# Fitting a minibinder to 5-formyltetrahydrofolate cyclo-ligase

How does a small protein grip a surface where greasy side chains lie among charges and exposed backbone? Covering the greasy parts releases water, but any polar group buried along the way needs a new partner. That was the problem posed by this site on 5-formyltetrahydrofolate cyclo-ligase from Pseudomonadota, approached here with a 67-residue minibinder.

The target sequence: MKPDNKKELLRKEMKKKRSSLDNAARNEKSRKIIETLCRTKEFEQSNTVFCYVSYMDEVETNLVINHILRNNLKLYVPKIINNEEMIAIRLSNLSDLEPDKIGILTPKTGEILLEPIDVVITPGLGFTRKCERLGYGRGYYDRWFSKNSVKTKIGVAFEIQITDNLPVEKTDVPMDMLITEKNTINMQ

The starting binder: ELLTFEEFEALVKRYAKKIGVSDEKEIEKVAKKFYKEYTKSGNNDDLLSILQKIVQYLAKYKEKQQQ

Predicted starting complex, target first:
Amino acid sequence: MKPDNKKELLRKEMKKKRSSLDNAARNEKSRKIIETLCRTKEFEQSNTVFCYVSYMDEVETNLVINHILRNNLKLYVPKIINNEEMIAIRLSNLSDLEPDKIGILTPKTGEILLEPIDVVITPGLGFTRKCERLGYGRGYYDRWFSKNSVKTKIGVAFEIQITDNLPVEKTDVPMDMLITEKNTINMQ
Amino acid sequence: ELLTFEEFEALVKRYAKKIGVSDEKEIEKVAKKFYKEYTKSGNNDDLLSILQKIVQYLAKYKEKQQQ
Repeated sequence: MKPDNKKELLRKEMKKKRSSLDNAARNEKSRKIIETLCRTKEFEQSNTVFCYVSYMDEVETNLVINHILRNNLKLYVPKIINNEEMIAIRLSNLSDLEPDKIGILTPKTGEILLEPIDVVITPGLGFTRKCERLGYGRGYYDRWFSKNSVKTKIGVAFEIQITDNLPVEKTDVPMDMLITEKNTINMQ
Repeated sequence: ELLTFEEFEALVKRYAKKIGVSDEKEIEKVAKKFYKEYTKSGNNDDLLSILQKIVQYLAKYKEKQQQ
């Protein structure tokens, strides 16, 4: 079996593209993405949301997290518990967040997910117009999706992260829809 | 509801410990600086942004101390 060189080369390319956005551009584009997300029927009808707490060059999730908490929706956030496993933990108060070893904010403690999730807001390094996702290389979201019931998987990305050429493996989980600052793409 | 300064400073101290910053004077400066910014808006909507700024500031401070 050949090494997965094509994915790693693409990850390096996508990291460079994403880091090319300065803070102002990232903030503005993230705002547009989140505003669009919050207007979707899938999000408007949701009661439970699993959403990452954005880090560094990612689409910023501050606005949607604040929206979820302000509107008394149930918010779960990821917590990495070992090299292979991510869990969803309830976040009710922002004061419960603390940095992990990398600097990502995660809850110190909280209820582990015991219910189906209506919407997962999903990060990635790259996406195709077929809603295929290139992750960071550790498979946390793909494995998590294989173990958990989710109504709608929504990928969020900057338009520059859209690519036409993504090697897809059997264990890769596509999104149900993809939102950029310019487009909304539904998987048929 | 806004955090009190005491609650906010406790968060900053916890963050400093997790990141590996032990300079008590710098921790106090960080708490005062970011509490002022946090309370400027008069609501809790800025808390997440402020916490992220604290992490970035403390990480950069630690990196500079290790040069």

Every structure and outcome here came from computation, and nothing was measured at the bench.

The binder's first helix lay along the target's S95 to P99. Its third helix, with the preceding loop, met a target helix carrying N62, I65, N66 and R70. Each variant was made from the baseline, meaning the best design so far, and all mutations were in the binder.

## The two contact helices

We begin with L11V, K18H and L48K. L11 had rested on target S95, K18 had formed a salt bridge with target E98, and L48 had packed against target N62, I65 and L94. The predicted effect of the three was much weaker binding.

The binder settled into a different pose, with V11 on target Y55 and M56, K48 on target D100, and H18 hydrogen-bonded to target S54 beside V53, N62 and L105. Putting a charge in a largely nonpolar contact may have dislodged it, though the mutations cannot be separated.

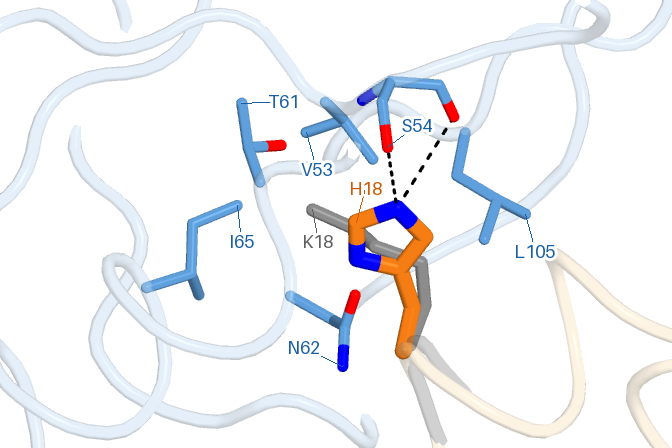
K18H near target V53, S54, T61, N62, I65 and L105, with the binders superposed, the old side chain gray, the new one orange and target residues blue. In every panel, a dashed line is a polar contact in that particular model; the text counts only contacts that most of the models share.

Next came L48V alone, shortening the leucine that touched target N62, I65 and L94. In this variant, the predicted bond with the target was far weaker than in the baseline.

The model could no longer place the binder reliably. Valine is still hydrophobic, so greasiness alone was evidently insufficient. It is shorter and branches next to the backbone, which suggests that leucine's reach and shape mattered.

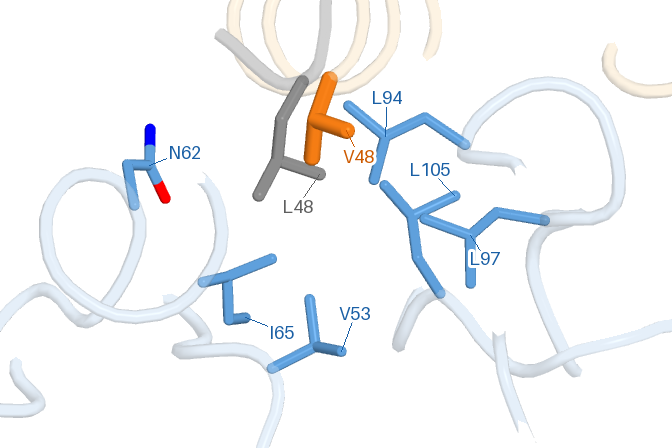
L48V overlaid on the earlier pose, with target V53, N62, I65, L94, L97 and L105.

Y15K and K18R changed the first helix. Y15 had lain across target L97, E98, P99 and L105 and hydrogen-bonded to the L97 backbone, while K18 paired with target E98. As modelled, this variant looked like a far worse binder than the baseline.

No dependable pose emerged. Arginine preserves the charge at 18, so suspicion falls on trading a broad ring for a flexible, charged lysine.

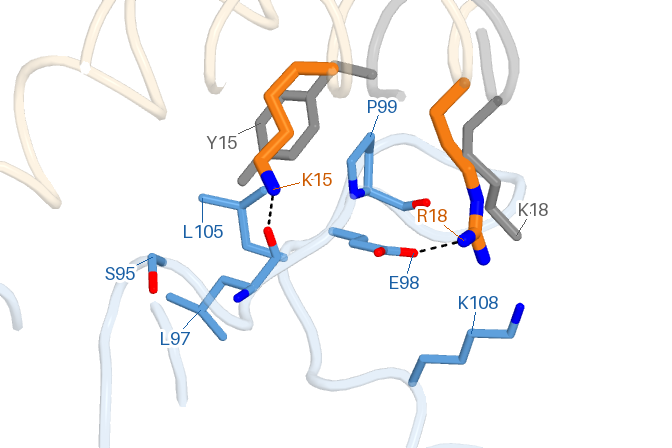
Y15K and K18R with target S95, L97, E98, P99, L105 and K108.

Y15V, L48S and V55Q involved both helices: the ring over target L97 and P99, the leucine on target I65, and a valine touching target P99 and G103. The model predicted severely impaired binding.

Again, the binder's position was uncertain. Shrinking some side chains and making others polar probably left too little nonpolar surface to hold it.

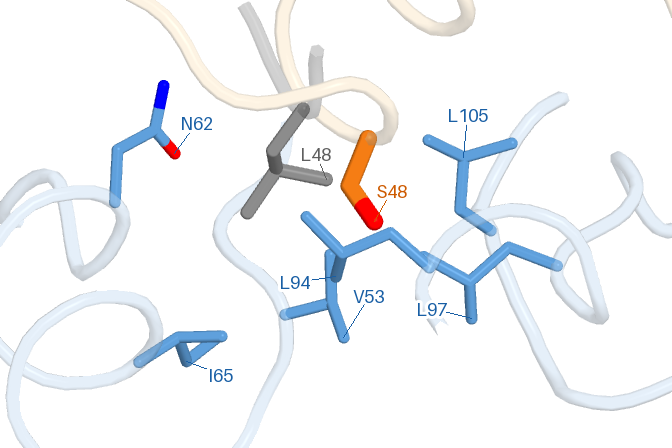
L48S overlaid on the earlier pose, with target V53, N62, I65, L94, L97 and L105.

## Along the target's S95 to P99 stretch

L3F and R14F introduced two rings. L3 had only grazed target S95, whereas R14 had hydrogen-bonded to the backbone of target S95 and L97 and formed a salt bridge with E98. Afterward, the binder was predicted to hold on far more loosely than the baseline.

F3 now packed on target S95, which L11 no longer did, and F14 lay against target E98 and K108. Phenylalanine cannot donate hydrogen bonds to backbone carbonyls or pair with an acid, so the new packing probably could not repay the loss of arginine.

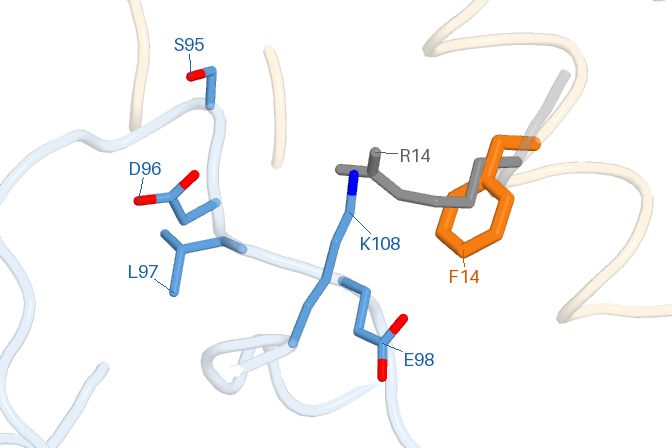
R14F with target S95, D96, L97, E98 and K108.

L11P and I19F altered the residues resting on target S95 and P99, respectively. The computed verdict was neutral, and the baseline stayed.

P11 only brushed S95, and F19 kept the contact with P99. Proline usually strains a helix, so this tolerance was surprising. Either both positions were forgiving or the effects canceled.

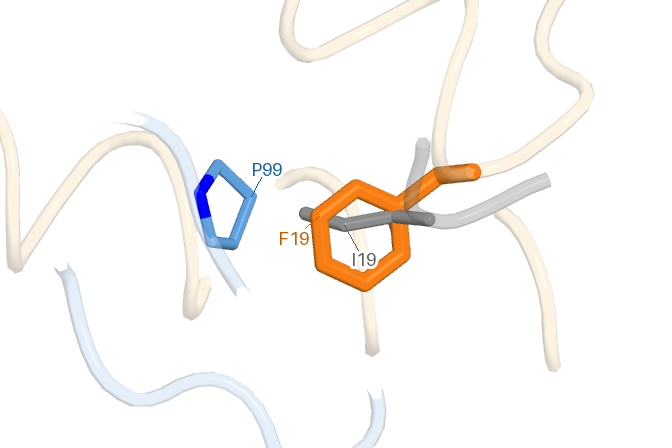
I19F beside target P99.

Y15F and K18F removed the hydroxyl that bonded to the target's L97 backbone and the charge that paired with its E98. The predicted effect was weaker binding.

F15 kept the tyrosine's packing partners, while F18 shifted to target P99 and D100. Binder Q52 also lost its hydrogen bond to target N62. A ring beside acidic residues seems a poor substitute for a salt bridge, but this pair alone could not locate the cost.

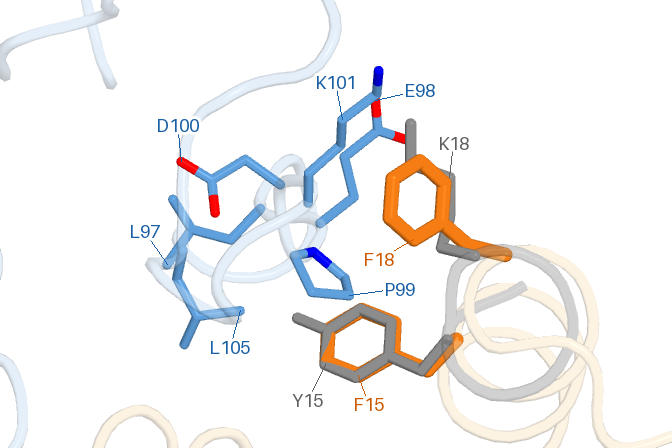
Y15F and K18F with target L97, E98, P99, D100, K101 and L105.

Then came K18R, L47E and V55M, at residues that had touched target E98, L94, and P99 with G103, respectively. In this variant, the modelled bond with the target was weaker than in the baseline.

Several contacts looked attractive. R18 kept the salt bridge and bonded to the target's P99 backbone, M55 reached target L105, and binder Q52 gained a hydrogen bond to target S54. However, E47 put a charge against target L94, R14 lost its backbone hydrogen bonds, and L11 left target S95. Those costs presumably outweighed the gains.

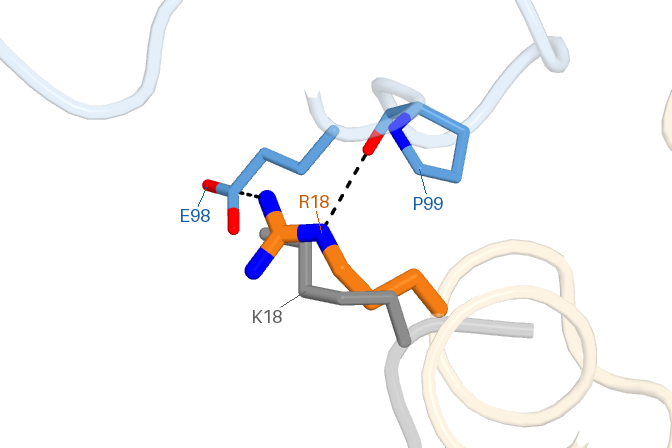
K18R beside target E98 and P99.

L11V was then tried alone, trimming the leucine on target S95. The variant looked, by prediction, like a better binder, and it became the baseline.

V11 scarcely touched S95, so the contacts do not explain the gain. It does suggest that L11V was not the main trouble when it accompanied K18H and L48K.

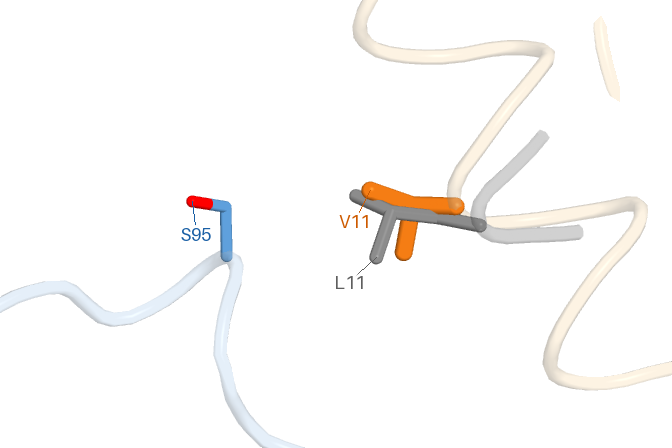
L11V beside target S95.

Y15F returned, now with K62Y. Y15 still packed on target L97, E98, P99 and L105 and bonded to the L97 backbone, while binder K62 had no steady contact. The model predicted improved binding, and both mutations were carried forward.

F15 retained the packing without the hydrogen bond, and Y62 stayed clear of the target. Binder R14 picked up target K108, and binder V55 picked up target L105. Neither mutation can claim the credit alone, but the hydroxyl was apparently dispensable, which points to K18F as the likelier cause of the earlier loss.

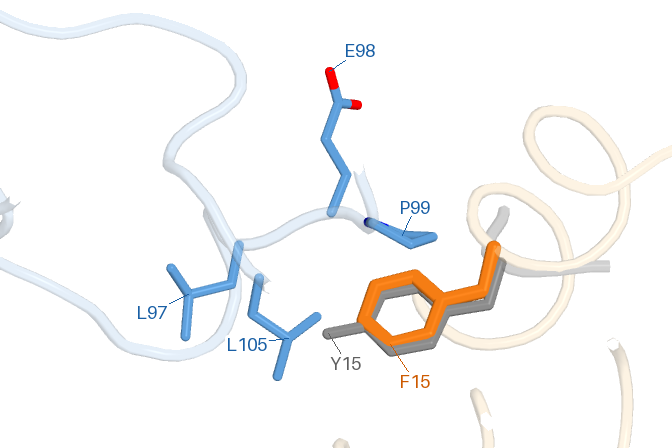
Y15F with target L97, E98, P99 and L105.

## The loops and the rim

I19V shortened a contact with target P99. It came with D45T, at an aspartate that formed a salt bridge with target R70 and bonded through its backbone to target N66. The binder was predicted to hold on about as tightly as the baseline, which was retained.

V19 only skimmed P99, and T45 had no lasting contact. Salt bridges exposed to water often contribute little, which may be why this one could be spared.

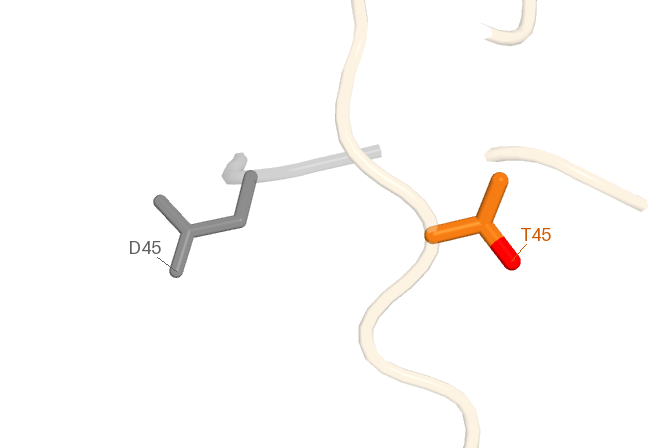
D45T with the binders superposed and no target residue near enough to draw.

E1S, D46N and Q56R changed binder residues that had no consistent contact with the target. The computed verdict was a gain, and this variant became the baseline.

The new residues made no steady contacts either, so the interface offers no direct explanation. Removing two acids and adding a base made the binder more positive, which might have altered long-range electrostatics or its own stability.

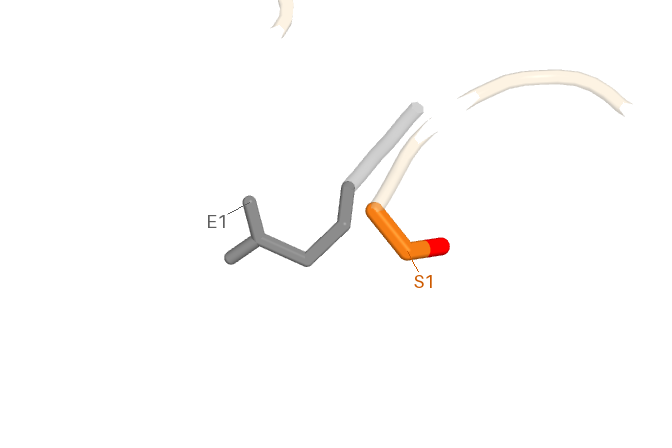
E1S, with no target residue near enough to draw.

## The middle of the interface and its neighbors

R14Y, F15L and L48Y replaced the arginine bonded to the target's backbone and E98, the ring over target L97 to P99, and the leucine on target N62 and I65. The expected effect was far weaker binding.

The model found no convincing pose. Tyrosine lacks arginine's charge, leucine covers less than phenylalanine, and a ring at 48 may not fit; any of these could have contributed.

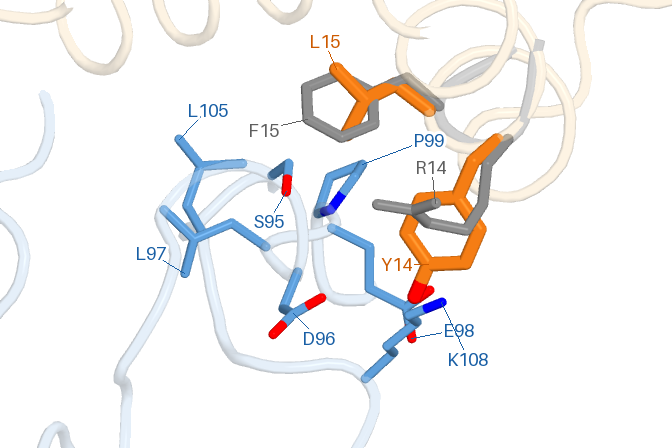
R14Y and F15L overlaid on the earlier pose, with target S95, D96, L97, E98, P99, L105 and K108.

V11N, F15W and I19Y ran along the first helix. In this baseline, V11 packed on target S95, F15 on target L97, E98, P99 and L105, and I19 on target P99. The variant's predicted bond with the target was much weaker.

N11 hardly reached S95, Y19 stayed on P99, and W15 kept its partners except L97. Binder K18 gained a hydrogen bond to the target's P99 backbone, but R14 lost its own to S95 and L97. Perhaps the larger rings propped the helix away from that stretch.

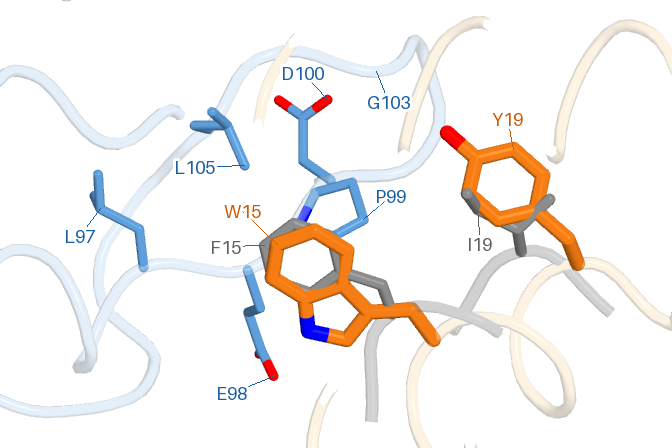
F15W and I19Y with target L97, E98, P99, D100, G103 and L105.

V11E, F15Q and D45K changed the valine on target S95, the ring over target L97 and P99, and the aspartate paired with target R70. As modelled, this looked like a far worse binder than the baseline.

No trustworthy pose remained. Glutamine is probably a poor cover for leucine and proline, and the reversed charge at 45 may have repelled R70.

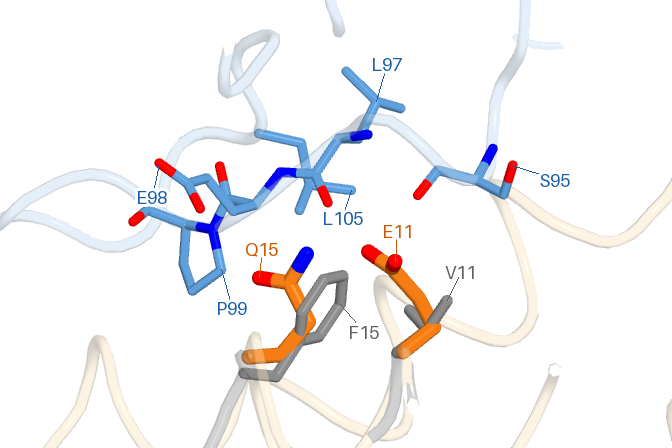
F15Q and V11E overlaid on the earlier pose, with target S95, L97, E98, P99 and L105.

D45A, L48H and Q52D altered the partner of target R70, the leucine on target N62 and I65, and a glutamine hydrogen-bonded to target N62 and the S54 backbone. The model predicted greatly impaired binding.

The pose was again unresolved. Since D45 had seemed expendable, the likelier causes were the polar ring at 48 and the shorter aspartate at 52, which cannot donate hydrogen bonds as glutamine does.

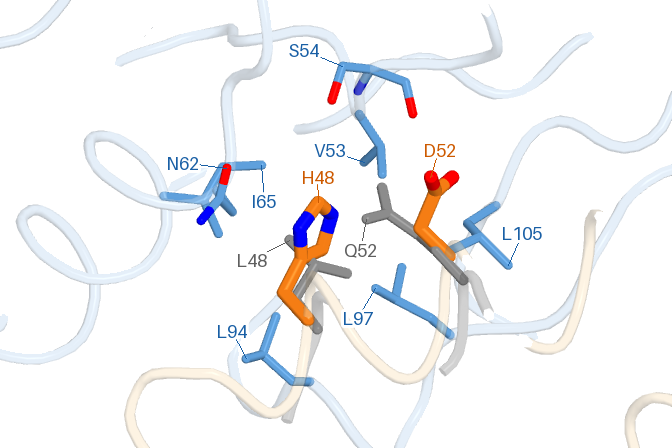
L48H and Q52D with target V53, S54, N62, I65, L94, L97 and L105.

## What this surface asks of a binder

The best design carried E1S, L11V, Y15F, D46N, Q56R and K62Y. It was predicted to bind far better than the start, with a confidently modelled interface.

Its sequence: SLLTFEEFEAVVKRFAKKIGVSDEKEIEKVAKKFYKEYTKSGNNDNLLSILQKIVRYLAKYYEKQQQ

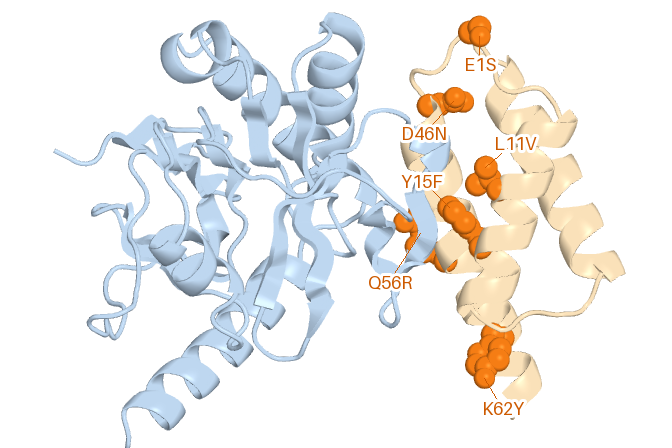
The final complex, with the target pale blue, the binder pale orange and side chains that differ from the start as orange spheres.

The predictions favor two nonpolar anchors on the binder. One is leucine at 48, against target N62 and I65: every variant replacing it fared far worse, even valine alone. The other is phenylalanine or tyrosine at 15, over target L97, P99 and L105. Smaller, polar or bulkier residues there appeared only in poor variants, though always with other mutations.

Around these anchors, the predictions favor arginine at 14 for the target's S95 and L97 backbone and E98, and a positive charge at 18, also for E98. Glutamine at 52, serving target S54 and N62, leucine at 47 on target L94, and valine at 55 on target P99 seem worth keeping, on thinner evidence. Valine was preferred to leucine at 11, while 19 and 45 tolerated some change.

What the predictions discourage is putting charge against the nonpolar patches, swapping the basic residues near target E98 for rings, and gaining new contacts at the expense of R14's hold on the target's backbone.